The target is a DUF2591 domain-containing protein from Gammaproteobacteria.

Target sequence: MNVATLEGKELDYWMYKHACEVLENNGTKEEFESGYADGRFHFCEDKALLPDLLETYTINLQRLAGEWLASTSGHSYYADSPLVAANRLVIALRFGSNVEE

Starting nanobody, numbered sequentially along the chain: QVQLQESGGGLVQAGGSLRLSCAASERTLDDNAMGWFRQAPGREREFLAQILWSSGRTYYAESVKDRTTISRDNAKNTVYLEMNNLNADDTGIYFCAARLVFLSRGPEGYAYWGQGTQVTVSS

A model of the two together, with the target as the first chain:
Amino acid sequence: MNVATLEGKELDYWMYKHACEVLENNGTKEEFESGYADGRFHFCEDKALLPDLLETYTINLQRLAGEWLASTSGHSYYADSPLVAANRLVIALRFGSNVEE
Amino acid sequence: QVQLQESGGGLVQAGGSLRLSCAASERTLDDNAMGWFRQAPGREREFLAQILWSSGRTYYAESVKDRTTISRDNAKNTVYLEMNNLNADDTGIYFCAARLVFLSRGPEGYAYWGQGTQVTVSS
């Protein structure tokens, strides 16, 4: 799946997988689904996270043609939301431009 | 996994200061924010301060920002909390915690917690 198309629950799932790798945790899809149903792991909706993401990953944001461009180190991703654009970029930095289960 | 150990708690006179330390295990903290929380008897855990490990950028709860400092020492893998002008309402258990920066800033987003250190403010 192309990272440029990830959004909503699918993007949240890949953010969860990234977290599991950093924490050295064998989190499962079942654990994600259960937590998501309980209101956890909604990373794409929590705009309060954006400043921390930008600072940690040295992300530049630009408003272009009604969309948001997130970029760093020669990589960039667009989205309708700045947080989605930044999260796509973070996933691509970790997993590359295409992801599969 | 990150292991966290707080120290520096104890009895403090009203008007005094606390200085707490939190040693983290030897894991990479680059994706982390480190935070301090406290819990008074009968109350919910309260956010005090956060520091982004990578940049050192800090955030403070409004209620304590005037008298509180969070800092870190990269070489020692340690986070510090200093709070001045203490009063009885500052009595409680103080916790160090770590979260990934793409997780919620609330307690539910902090994946790792220390056991806490008791601070008691006497008048």

Every structure and every effect on binding described here comes from a prediction model, not from measurement.

The first variant changes the binder at Q50D, R99Y and Y112G, and is predicted to be very harmful. In the parent, R99 of CDR3 forms a salt bridge with target D52, and Y112 rests on target L23 while hydrogen bonding to its backbone. Tyrosine cannot supply the charge, glycine has no side chain to pack, and Q50D in CDR2 puts an acid near the acidic D52. The variant cannot be placed reliably on the target, so these explanations are inferences, and the starting design remains the parent.

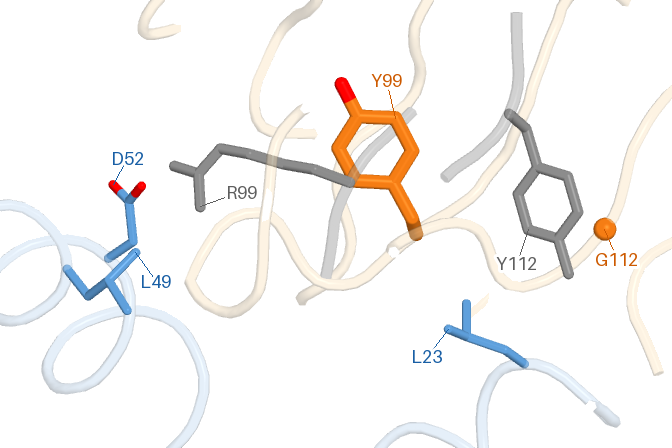
R99Y and Y112G with target L23, L49 and D52, showing old side chains in gray, new ones in orange and target residues in blue. Here and below, any dashes link polar atoms that lie close in one sampled model; the text counts only contacts that most of the models share.

D30S, S54D and F102L together give a poorer predicted binder. In CDR3, F102 lies against target M15, H18 and A19, a helical surface that leucine may cover less well than a flat ring. D30 in CDR1 only grazes target T56, while S54D brings a negative charge to CDR2 near target E55. With no dependable model of the complex, the causes cannot be separated.

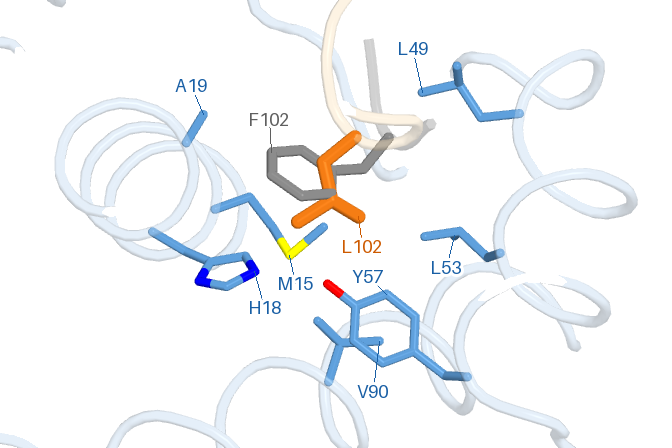
F102L with target residues including M15, H18 and A19.

The combination of L103Y, S104A and Y112S, all in CDR3, scores far below the parent, and its placement is uncertain. L103 normally packs against target F43, where tyrosine may be too bulky. S104 has only slight contact with target D46 and L49. As in the first variant, position 112 loses the ring that covers target L23.

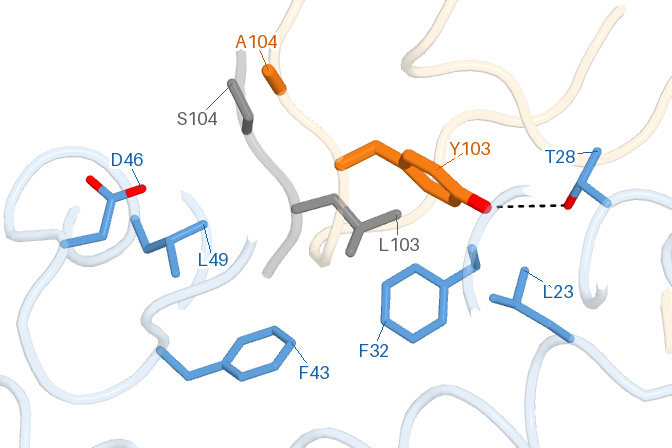
L103Y and S104A with target residues including F43, D46 and L49.

R27K with Y59F is predicted to be harmless, but brings no gain and is not kept. In CDR1, K27 forms a salt bridge with target E24, whereas the arginine had no lasting contact. Position 59 in CDR2 has no stable contact with either side chain. An added salt bridge need not improve a design, perhaps because water competes for exposed charges.

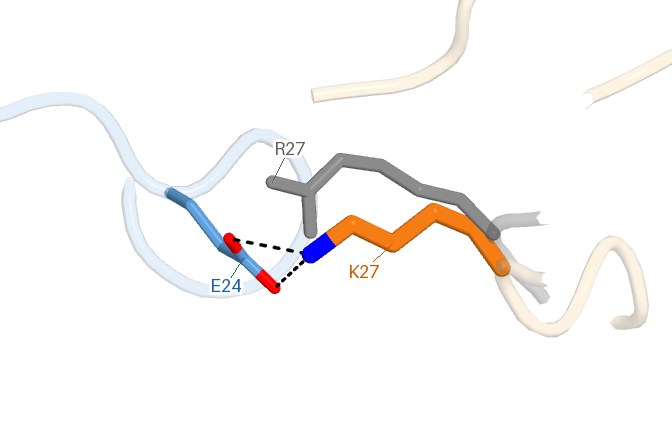
R27K with target E24.

L100V with S104Y is computed to be strongly unfavorable, and no trustworthy complex emerges. The parent's L100, in CDR3, fits against target A19, V22 and L23. The shorter valine may not reach across this hydrophobic patch, and tyrosine at 104 may crowd target D46 and L49, which serine just brushes.

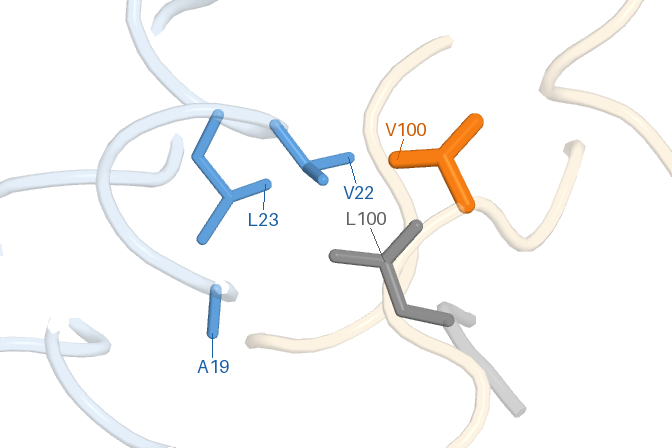
L100V with target A19, V22 and L23.

Pairing L100I with L103G makes a much poorer predicted binder, again without a reliable position on the target. Isoleucine is as hydrophobic as leucine but branches closer to the backbone, which could spoil the fit against target A19, V22 and L23. Glycine at 103 removes the side chain that meets target F43, and that alone might account for the loss.

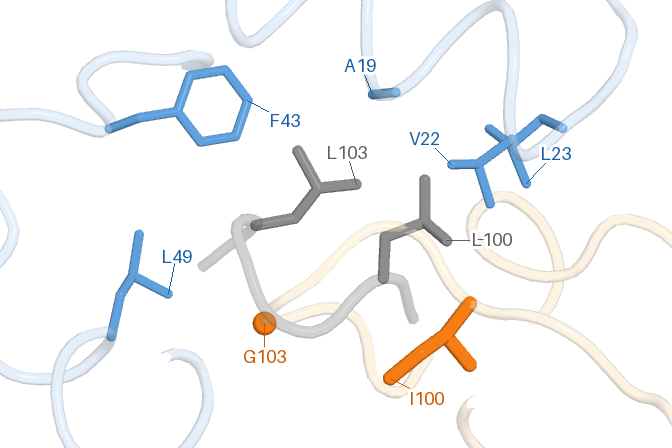
L100I and L103G with target A19, V22, L23, F43 and L49.

D30R, G109F and A111S are together predicted to be helpful, and this variant becomes the parent. Where G109 in CDR3 made no consistent contact, phenylalanine packs against target F41 and F43. This new aromatic cluster is the likeliest source of the gain, although no variant tests it alone. R30 still only grazes target T56, and S111 stays against target L23. Elsewhere, binder L103 gains packing on target A19 and binder S104 a hydrogen bond to target D46. Binder S55 loses its hydrogen bond to target E55, and binder D31 and V101 each give up some packing.

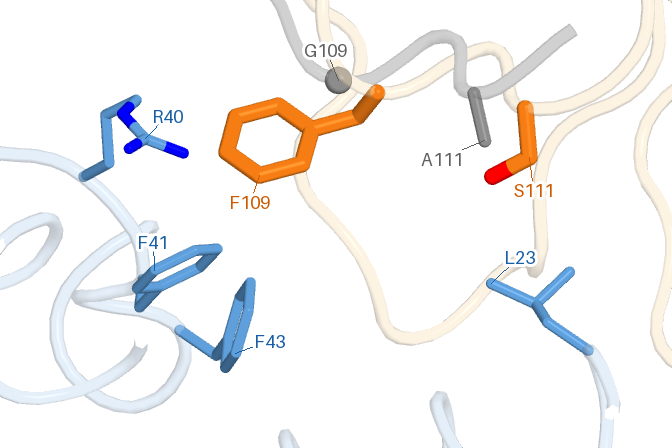
G109F and A111S with target L23, R40, F41 and F43.

D31L with Y112F scores far below this new parent. D31 in CDR1 had hydrogen bonded to target Y57, whereas leucine makes only glancing contact with target V22 and L23. F112 still covers L23 but lacks the hydroxyl that bonded to its backbone. Binder F109 gains contact with target R40, but binder V101 leaves target Y57 and binder R105 loses a hydrogen bond to the backbone of target A48. Several polar contacts thus disappear at once, and neither change can be singled out.

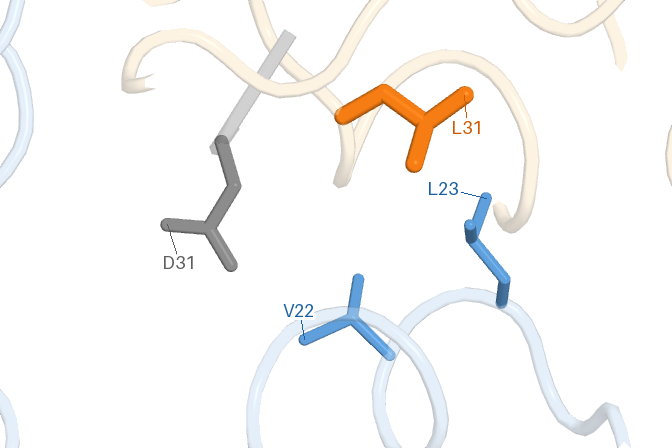
D31L with target V22 and L23, the parent laid onto the variant's pose.

The set Q50E, F102Y and S111N is computed to be unfavorable. Y102 keeps the contacts with target M15, H18 and A19, reaches target F43 and L53, and hydrogen bonds to H18 and the backbone of A19. N111 stays against target L23, and binder S55 regains its hydrogen bond. However, E50 loses glutamine's faint contact with target D52, and binder L52, V101 and L103 each lose some packing. Burying a hydroxyl or adding an acid near D52 may cost more than the new bonds return, but the contacts do not settle this.

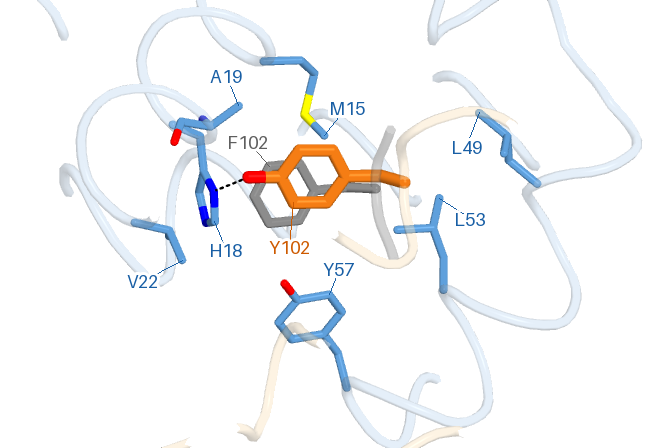
F102Y with target residues including M15, H18, A19 and L53.

R30Q, Y59F and R105L are predicted to be very harmful in combination, leaving no reliable complex. R105 in CDR3 forms a salt bridge with target D52 and a hydrogen bond to the backbone of target A48, and leucine can make neither. Y59F was tolerated earlier, but in this parent Y59 also hydrogen bonds to D52. The loss of two partners for that aspartate probably matters more than the change at the lightly engaged R30.

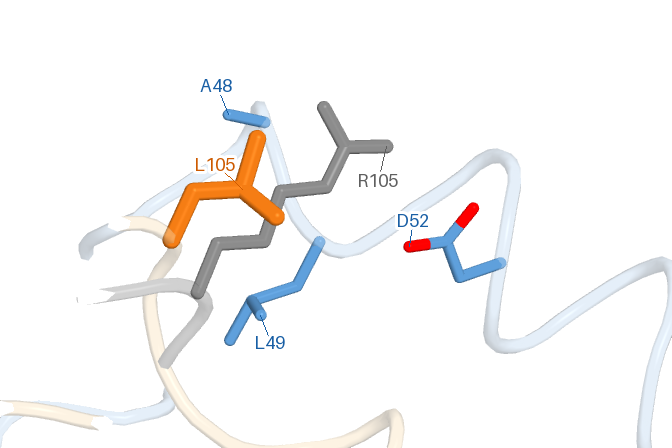
R105L with target A48, L49 and D52.

With S55N, R99N and F102Y, the design scores far below the parent and has no well-defined placement. Asparagine at 99 removes the salt bridge to target D52, and at 55 it puts more bulk against target E55. F102Y was compatible with a defined complex in an earlier variant, so suspicion falls more on the other two changes.

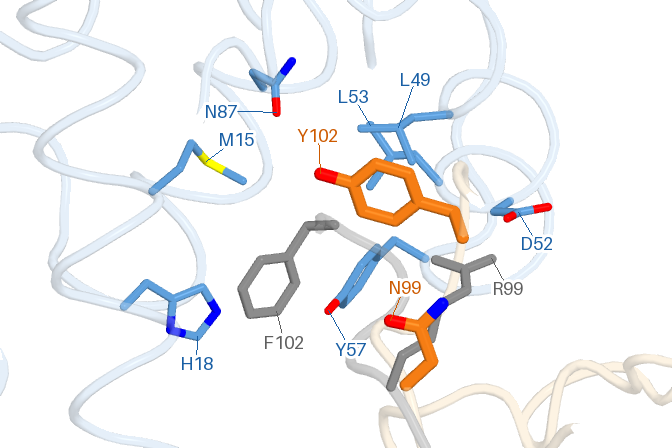
F102Y and R99N with target residues including M15, H18 and D52, the variant laid onto the parent's pose.

S55G with G106R gives a better predicted binder, and both are carried forward. Glycine keeps little of serine's contact with target E55, but the backbone of neighboring binder G56 now hydrogen bonds to that residue, suggesting that glycine lets CDR2 settle differently. Binder R57 trades packing on E55 for target P51, and binder D31 packs on target Y57 again, while binder V101 leaves Y57 and binder S104 loses its hydrogen bond. In CDR3, R106 only skims target G39 and R40, where glycine had no stable contact, so the contacts reveal no clear benefit from it.

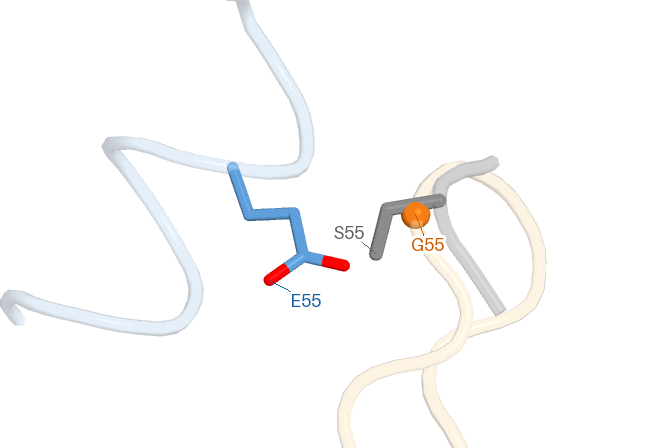
S55G with target E55.

L100K with L103P is computed to be strongly unfavorable, and the binder's position becomes uncertain. Lysine brings a charge to the hydrophobic patch of target A19, V22 and L23. Proline replaces a leucine packed against target A19 and F43, and also constrains the CDR3 backbone.

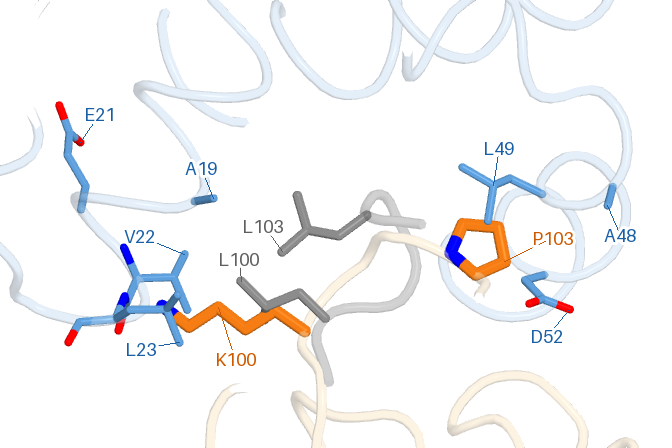
L103P and L100K with target residues including A19, V22 and L23, the variant laid onto the parent's pose.

G55D, R99N and F109V produce a far poorer predicted binder with no dependable complex. Each has a plausible cost: aspartate at 55 faces the like charge of target E55, asparagine at 99 gives up the salt bridge to target D52, and valine at 109 is probably too small to span target F41 and F43.

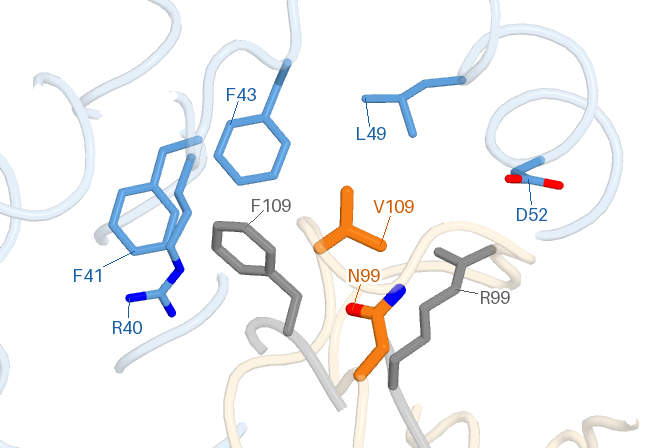
F109V and R99N with target R40, F41, F43, L49 and D52.

G56L with S111G scores below the parent. L56 preserves the hydrogen bond to target E55, which uses the binder's backbone, and its side chain adds no contact. G111 largely loses touch with target L23, and binder L100 loses its packing there too. Weaker coverage of L23 is a reasonable explanation, though leucine might also strain CDR2.

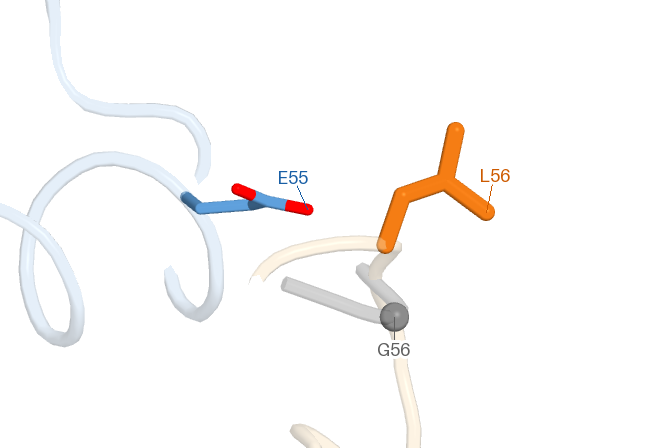
G56L with target E55.

D31L with N32F, both in CDR1, is predicted to be helpful, and the pair is kept. N32 had no stable contact, whereas F32 packs against target V22 and L23, extending the cover of this hydrophobic patch. L31 gives up aspartate's hydrogen bond to target Y57 but stays packed against the ring. D31L appeared earlier in a much poorer predicted binder, so its effect may depend on its neighbors, or Y112F may have caused that loss.

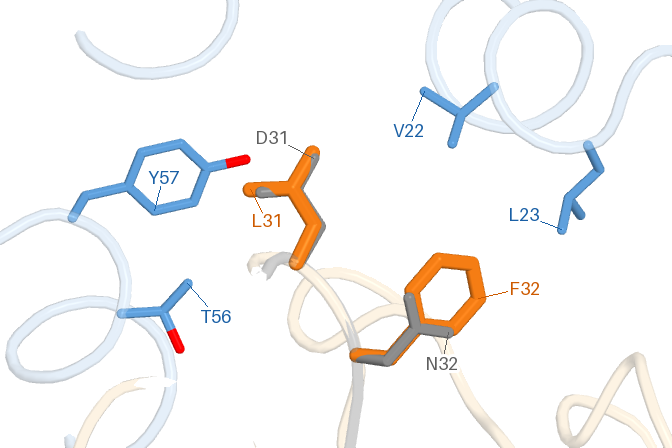
D31L and N32F with target V22, L23, T56 and Y57.

This variant is the best overall. It carries D30R, D31L, N32F, S55G, G106R, G109F and A111S, scores far above the starting design and has a confidently predicted interface.

Final sequence: QVQLQESGGGLVQAGGSLRLSCAASERTLRLFAMGWFRQAPGREREFLAQILWSGGRTYYAESVKDRTTISRDNAKNTVYLEMNNLNADDTGIYFCAARLVFLSRRPEFYSYWGQGTQVTVSS

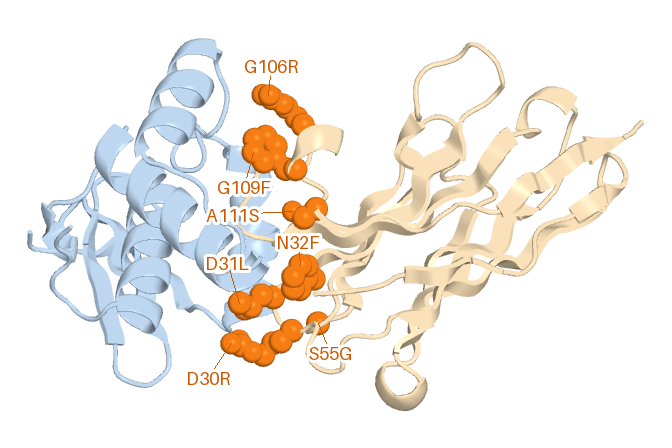
The final complex, with the target in pale blue, the binder in pale orange and side chains that differ from the start as orange spheres.

The predictions favor broad hydrophobic coverage of the target helix running from M15 to L23. Binder F102 covers M15, H18 and A19, binder L100 covers A19, V22 and L23, and binder F32, S111 and Y112 complete the packing around V22 and L23. Beside this helix, target F41 and F43 suit an aromatic ring at binder position 109, with leucine at 103 bridging F43 and A19. Binder V101 and L31 cover target T56 and Y57.

The target's acidic helix favors positive charge and hydrogen bond donors. Arginines at binder positions 99 and 105 pair with target D52, while target E55 meets binder L52 and R57 and the backbone of a CDR2 loop with glycines at 55 and 56. At the edge, binder E108 pairs with target R40, although binder R106 puts a like charge nearby.

The predictions argue against removing either arginine from target D52, adding acids near target D52 or E55, replacing the binder's leucines at 100 and 103, or stripping side chains away from target L23. Because every variant combines changes, these preferences are firmest where several variants agree, as at binder positions 99, 100, 103 and 112.